# Nanobody substitutions against a shikimate kinase

A glutamate on a helix of the target, a Planctomycetota shikimate kinase, touched all three binding loops (CDRs) of the starting nanobody. All structures and binding outcomes here were computed, not measured.

Target: MPTLPLRRHIILMGLRASGKSTLGAETALLLGVPFVDLDDRTRAILGDPTVAKAFERVGEPGFRAAESTALAEALAQPPQVIALGGGTPTAPRAADALAAARRESRALLVFLDLPLELLAERLAAHQGDRPSLTGRGVVEEIEDVARMRRPLYAALAELRFFEPLRATALVSIITSQVGSDSSSTRG

Starting binder: QVKLQESGGGLVQPGESLTLSCAVSVRDFSSYSMGWYRQAPGKQREMVASIFPSGRTKYLDSVKGRFTVSRDNTKNTVKLQMNSLKPEDTAIYYCNANNRFGPGGLDYWGQGTQVTVSS

This is the structural model for those sequences.
Amino acid sequence: MPTLPLRRHIILMGLRASGKSTLGAETALLLGVPFVDLDDRTRAILGDPTVAKAFERVGEPGFRAAESTALAEALAQPPQVIALGGGTPTAPRAADALAAARRESRALLVFLDLPLELLAERLAAHQGDRPSLTGRGVVEEIEDVARMRRPLYAALAELRFFEPLRATALVSIITSQVGSDSSSTRG
Amino acid sequence: QVKLQESGGGLVQPGESLTLSCAVSVRDFSSYSMGWYRQAPGKQREMVASIFPSGRTKYLDSVKGRFTVSRDNTKNTVKLQMNSLKPEDTAIYYCNANNRFGPGGLDYWGQGTQVTVSS
Repeated sequence: MPTLPLRRHIILMGLRASGKSTLGAETALLLGVPFVDLDDRTRAILGDPTVAKAFERVGEPGFRAAESTALAEALAQPPQVIALGGGTPTAPRAADALAAARRESRALLVFLDLPLELLAERLAAHQGDRPSLTGRGVVEEIEDVARMRRPLYAALAELRFFEPLRATALVSIITSQVGSDSSSTRG
Repeated sequence: QVKLQESGGGLVQPGESLTLSCAVSVRDFSSYSMGWYRQAPGKQREMVASIFPSGRTKYLDSVKGRFTVSRDNTKNTVKLQMNSLKPEDTAIYYCNANNRFGPGGLDYWGQGTQVTVSS
């Protein structure tokens, strides 16, 4: 039996540590489509060995310019799963491209809006250290970033989740949102 | 390549003031969160004051009202004004520059400057 073709890009948005890349890669595997990590694609365009080195070298304006190119290239491909960088919607060119893709039914935008305490725990666990990143400063920094970014994500999103989500659950929701293509079962 | 240089530490009497300064050599300084952390002997490093790209500030409760953090994005510096110093404020003070929620999760630390408040 043929698999149902994905008709829209699945775009995952959220703050760093929301699980966009893990959920995105697993979701793409289940759907049988490519997965794109936009930060990694941006790094590749810039020609640096890591995302950190790319950002350190060009700064935020340089990174956002290359990111807009990476986003345009990803959106020009057949439907796939795309995990945005945490700051992608803050750039007007990228925000406009995402809004247009949503309006034209070329993308389904998903906001992973997890509790900030969970994000803080994940960042602390990643460091393996308590002093600087597990303290009150990390929680306060997440709150400051979320205050600035959550409205931007919410304005773009078609789906919004407040708890960790399994890829199987996301696939089920995606399938019910776009419906089944009964013509593929006849051919 | 990235360098954070603290200055302004020293030995003072209770009730006196010190100003710590940190010069930071990062590209796009204004996009970084800046902070001061301290570590007393036998204790873990703790956040003292933070100042975010938005300009919002946060403070450890025990220093609130006595310490003030500020930044100058044209000089790539962050300062900590420490008033009404107490022996409990004795510690090594570290400057931090981070863009943890940006691409690559950048996080840089200075070497620290000693503040000693004698009793």

That glutamate was target Glu141. Numbering is sequential along each chain, not an antibody scheme. Every substitution was made in the binder, on the best design so far, called the template.

## Ser33Asn + Arg56His

Ser33 in CDR1 hydrogen-bonded to target Glu141, and Arg56 in CDR2 formed a salt bridge with target Asp144. The pair of substitutions was predicted to harm binding and was dropped. Asn33 made no stable contact, His56 only grazed the target, and binder Ser54 lost its hydrogen bond to Asp144. Weaker pairing with these acids was a likely cause.

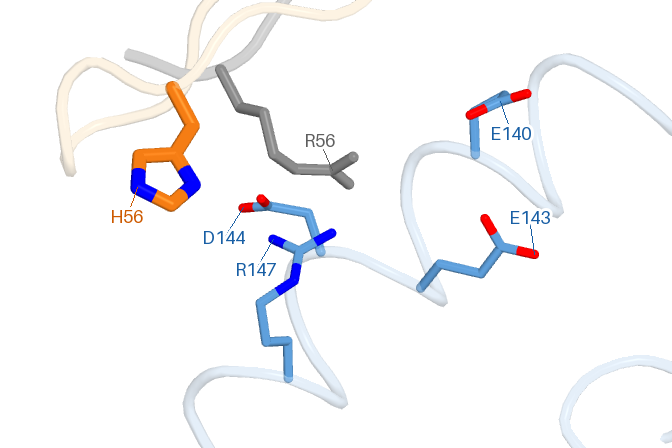
Arg56His near target Glu140, Glu143, Asp144 and Arg147, with the old side chain gray, the new orange and target residues blue. In every panel, a dashed line is a polar contact in that particular model; the text follows the consensus of the predictions, so the two can differ.

## Phe52Tyr + Lys58Val + Phe101Tyr

In CDR2, Phe52 lay against target Glu140, Glu141 and Asp144, and Lys58 paired with Glu140. Phe101 in CDR3 sat among target Leu123, Glu141, Ile142 and Val145. Predicted binding was lower, so the template stayed. Tyr52 left Glu140 and bonded to the Glu141 backbone, Val58 lacked the salt bridge, and Tyr101 kept the old contacts. A hydroxyl may have suited that largely nonpolar pocket poorly, but no substitution was isolated.

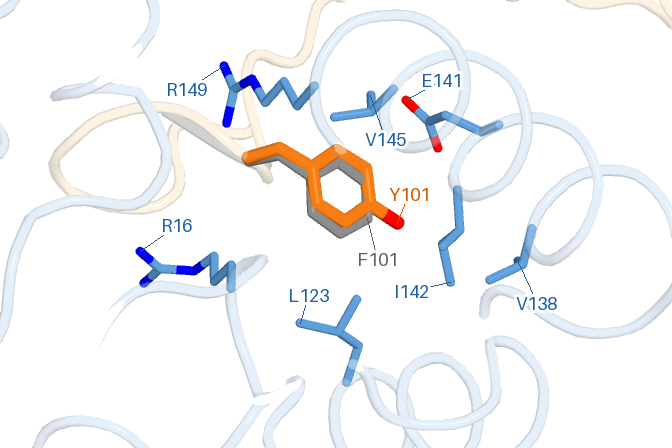
Phe101Tyr among target Leu123, Glu141, Ile142 and Val145.

## Arg56Gln + Lys58Tyr

Arg56 and Lys58 formed salt bridges with target Asp144 and Glu140, respectively. The computed consequence was a large loss in binding, and the variant was discarded. No reliable pose emerged. Removing two positive charges facing an acidic helix may have been too costly.

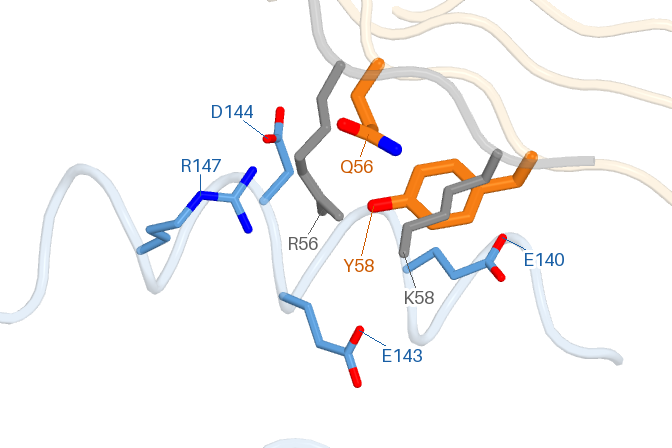
Arg56Gln + Lys58Tyr near target Glu140, Glu143, Asp144 and Arg147.

## Asp28Thr

Asp28 in CDR1 hydrogen-bonded to the backbone of target Glu60, close to that residue's like charge. Predicted affinity was about level with the template, which was retained. Thr28 only brushed the target, while binder Ser31 gained a bond to Glu60 and Ser33 lost its own to Glu141. Relief of repulsion perhaps offset the lost bonds.

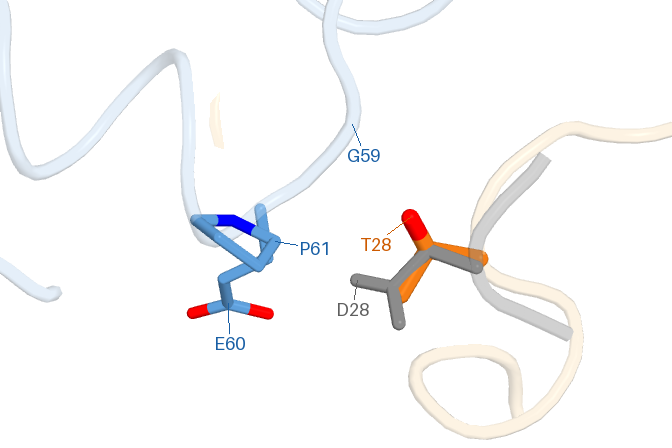
Asp28Thr beside target Gly59, Glu60 and Pro61.

## Ser33Asp + Lys58Arg + Phe101Tyr

Ser33 bonded to target Glu141, Lys58 paired with target Glu140, and Phe101 occupied the pocket by target Ile142. The modelled hold loosened greatly, and the template stayed. The variant could not be placed with confidence. Repulsion between Asp33 and Glu141 was plausible, though inseparable from the other changes.

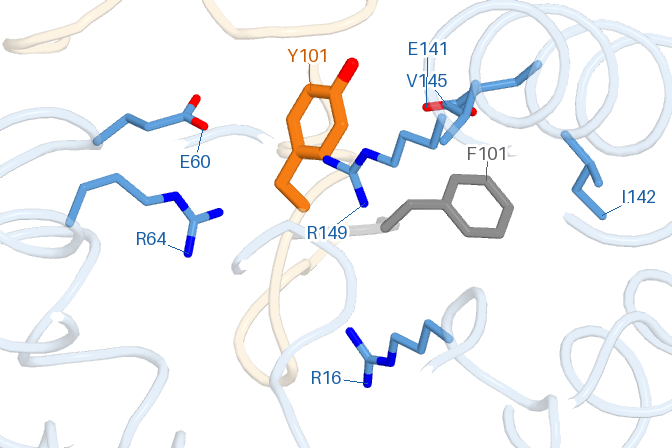
Phe101Tyr, overlaid on the template's pose, near target Arg16, Ile142, Val145 and Arg149.

## Asn98Tyr + Leu106Lys

In CDR3, Asn98 grazed target Glu141, and Leu106 rested on target Ala52, Phe55 and Glu56. The modelled variant seemed a weaker binder and was dropped. Tyr98 reached target Arg136, but Lys106 found no lasting partner, and CDR2 contacts shifted. The packing lost at 106 may have outweighed the new contacts.

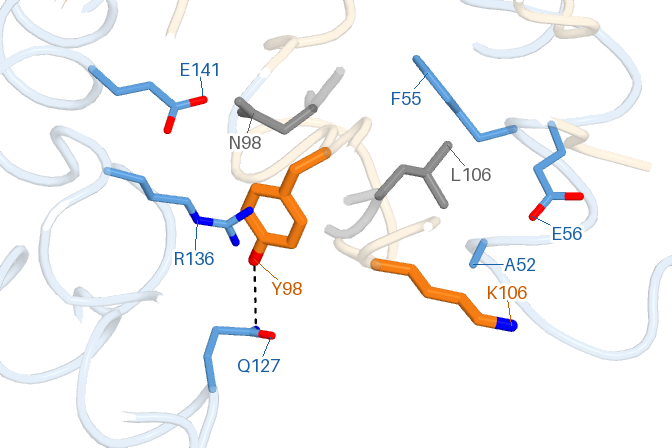
Asn98Tyr + Leu106Lys with target Ala52, Phe55, Glu56, Arg136 and Glu141.

## Gly105Asp + Leu106Asn + Asp107Glu

In CDR3, Gly105 skimmed target Arg16, Leu106 lay on target Ala52, Phe55 and Glu56, and Asp107 had no consistent partner. These substitutions were predicted to benefit binding, and the variant became the template. Asp105 formed a salt bridge with Arg16, against which binder Phe101 now also packed. Asn106 hydrogen-bonded to the Ala52 backbone, while Glu107 remained free. The new charge pair was a plausible contributor, but was never tested alone.

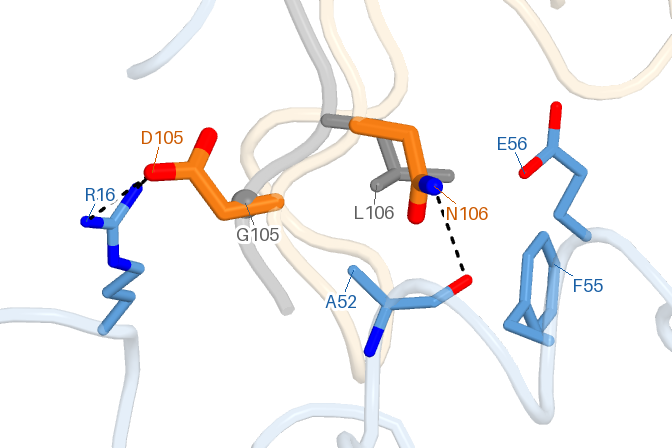
Gly105Asp + Leu106Asn with target Arg16, Ala52, Phe55 and Glu56.

## Lys58Tyr

In this template, Lys58 touched target Glu140 without a salt bridge. Predicted binding was far higher with tyrosine, which was carried forward. Tyr58 spread across target Arg136, Gly137 and Glu140, and binder Met47 gained contact with Gly137. The broad ring probably covered this part of the helix better than a flexible lysine. This cast suspicion on Arg56Gln in the earlier pairing, although the template had since changed.

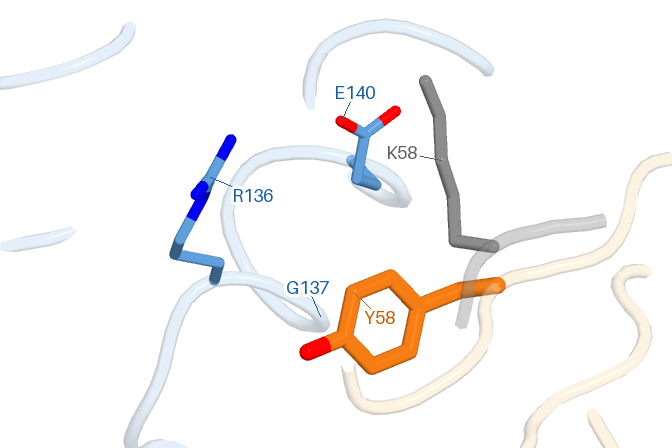
Lys58Tyr against target Arg136, Gly137 and Glu140.

## Asn99Asp

Asn99 in CDR3 leaned on target Phe55. The substitution made little difference to computed binding and was not kept. Asp99 preserved that contact, suggesting that size mattered more here than charge.

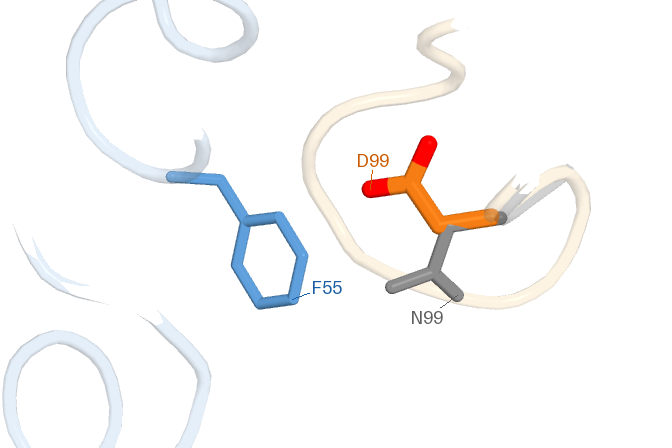
Asn99Asp beside target Phe55.

## Arg27Lys + Gly104Val

Arg27 in CDR1 lay along target Arg57, Val58 and Gly59, bonding to the Arg57 backbone. Gly104 in CDR3 lightly touched target Val51 and Ala52. Predicted affinity fell far below that of the template, which stayed. Lys27 kept only the hydrogen bond. Val104 packed against Val51 and Ala52, but binder Val2, Tyr32 and Arg100 each lost a contact. Reduced packing at 27 or a loop displaced by valine could have been responsible.

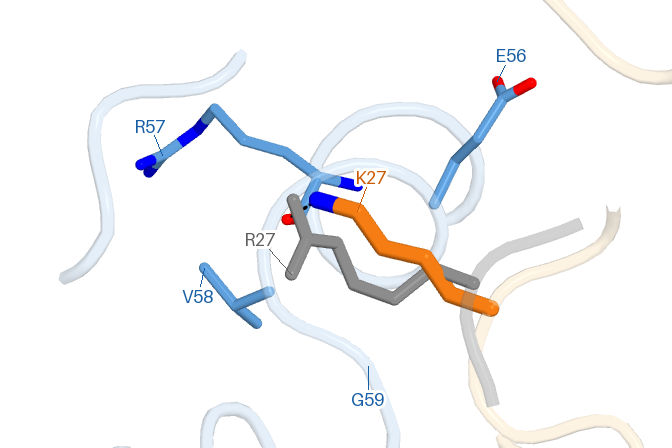
Arg27Lys beside target Glu56, Arg57, Val58 and Gly59.

## Tyr58Leu + Arg100Thr + Tyr108Trp

Tyr58 covered target Arg136, Gly137 and Glu140. In CDR3, Arg100 formed a salt bridge with target Glu141, and Tyr108 hydrogen-bonded to target Glu56. The predicted hold loosened sharply, and the variant was discarded. Leu58 missed Gly137, Thr100 bonded to target Arg130 but lacked the salt bridge, and Trp108 scarcely reached Glu56. Any of these losses could have contributed.

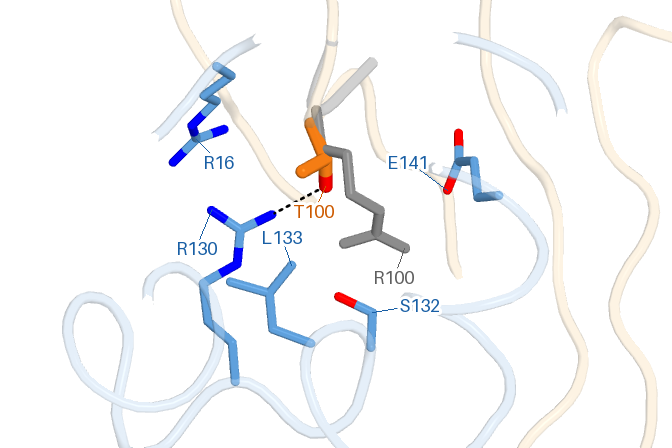
Arg100Thr among target Arg16, Arg130, Ser132, Leu133 and Glu141.

## Asp28Ser + Arg100Lys

Asp28 touched target Gly59 and bonded to the target Glu60 backbone. Arg100 paired with target Glu141 but sat near the like charge of target Arg130. In the model, this variant seemed a stronger binder, and it became the template. Ser28 kept the backbone bond and packed against Glu60, to which binder Ser31 now bonded. Lys100 kept the salt bridge without the close approach to Arg130. Either substitution may have eased repulsion while preserving a useful bond.

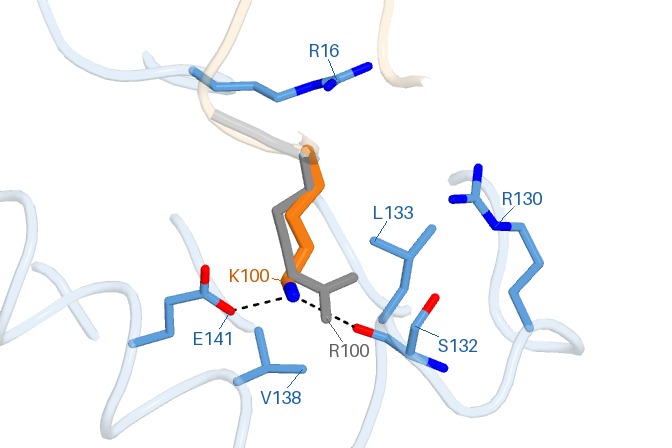
Arg100Lys among target Arg16, Arg130, Ser132, Leu133 and Glu141.

## Phe52Met

Phe52 rested on target Glu140, Glu141 and Asp144. Methionine was predicted to harm binding and was not adopted. Met52 no longer reached Glu140, and binder Ser33, Met47 and Tyr58 each lost a contact, though Tyr58 gained a backbone bond to Glu140. The rigid phenyl ring probably helped seat its neighbours on the helix.

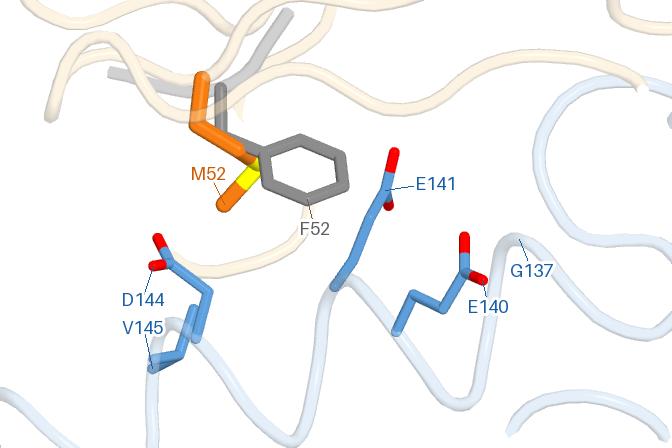
Phe52Met against target Glu140, Glu141 and Asp144.

## Pro103Glu + Gly104Leu

Pro103 in CDR3 nestled against target Phe55 and Phe63, while Gly104 grazed target Val51 and Ala52. The computed result was a large loss in binding, so the template stayed. Glu103 left both rings, forming salt bridges with target Arg64 and Arg149 but approaching the like charge of target Glu60. Leu104 added packing, while binder Ser28 lost its backbone bond. The new contacts apparently could not replace a proline-glycine pair that may have shaped the loop.

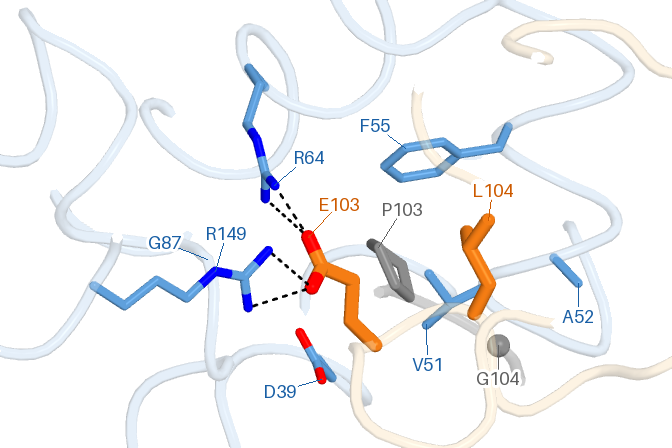
Pro103Glu + Gly104Leu with target Val51, Ala52, Phe55, Arg64 and Arg149.

## Glu107Asp

By now, Glu107 formed a salt bridge with target Arg130 and a hydrogen bond with target Ser132. Predicted affinity roughly matched the template, and glutamate was retained. Asp107 made both interactions, so either acid seemed long enough.

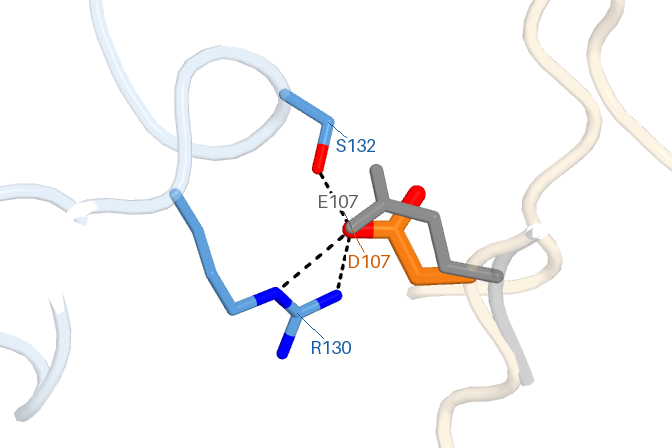
Glu107Asp beside target Arg130 and Ser132.

## Ser33Asn

Ser33 hydrogen-bonded to target Glu141. With asparagine, the modelled hold loosened, and serine stayed. Asn33 still bonded to Glu141, but binder Met47 and Tyr58 lost contact with target Gly137 and Arg136, respectively. The larger side chain may have disturbed the fit along the helix.

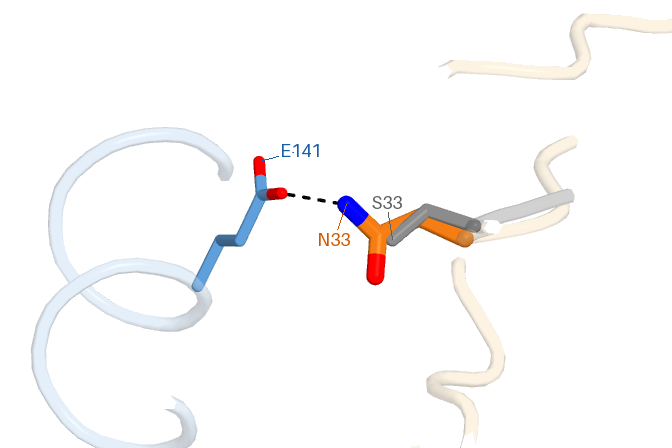
Ser33Asn beside target Glu141.

## Lys100Ile + Gly102Asp

Lys100 paired with target Glu141 and contacted target Arg16, Ser132 and Leu133, whereas nearby Gly102 had no persistent contact. The modelled variant seemed a much weaker binder and was discarded. Without a dependable pose, contacts could not explain this. Losing the positive charge or restricting the loop were both possibilities.

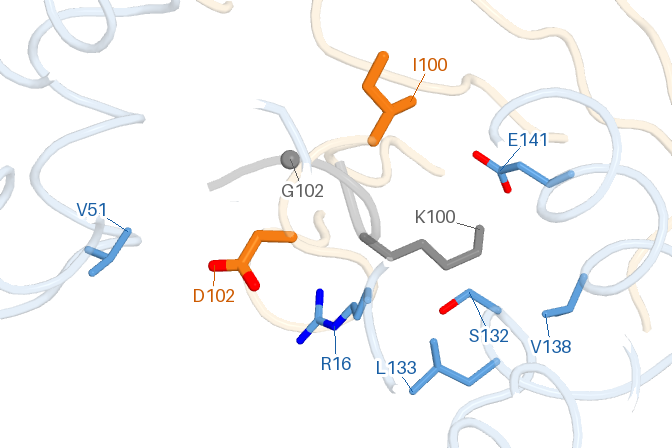
Lys100Ile + Gly102Asp, overlaid on the template's pose, near target Arg16, Ser132, Leu133 and Glu141.

## Asp28Ser + Lys58Tyr + Arg100Lys + Gly105Asp + Leu106Asn + Asp107Glu

The best design carried these substitutions and was predicted to bind far better than the start, with a confidently modelled interface.

Final binder: QVKLQESGGGLVQPGESLTLSCAVSVRSFSSYSMGWYRQAPGKQREMVASIFPSGRTYYLDSVKGRFTVSRDNTKNTVKLQMNSLKPEDTAIYYCNANNKFGPGDNEYWGQGTQVTVSS

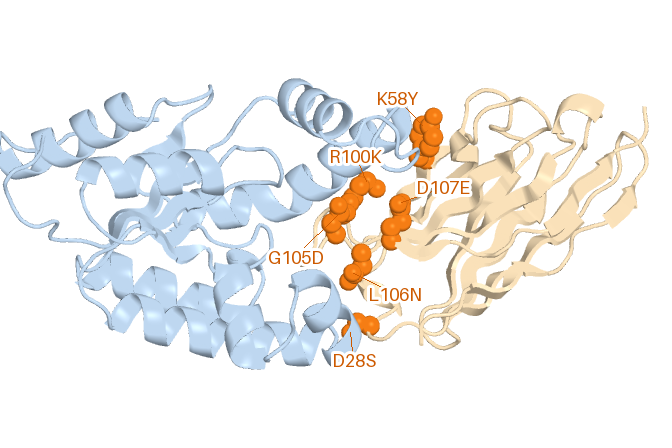
The whole final complex, with the target pale blue, the binder pale orange and side chains differing from the start as orange spheres.

## What the predictions favored

Along the target's acidic helix, the predictions favored aromatic rings at binder positions 52 and 58 and a small serine at 33, each supported by a single substitution. Combined substitutions suggested keeping Arg56 opposite target Asp144, a positive side chain at 100 opposite target Glu141, and Phe101 in the largely nonpolar pocket.

Facing target Arg16 and Arg130, the favored design carried acids at 105 and 107, with either length serving at 107. Around target Ala52 to Phe63, it used binder Arg27, Ser28 and Asn106 for bonds to the backbone, Pro103 against the aromatic rings, and Tyr108 for a bond to target Glu56.

The predictions disfavored asparagine at binder position 33 and methionine at 52. They also argued against combinations that removed the positive charge at 56 or 100, put tyrosine at 101, or altered the Gly102-Pro103-Gly104 stretch, even when larger side chains added contacts.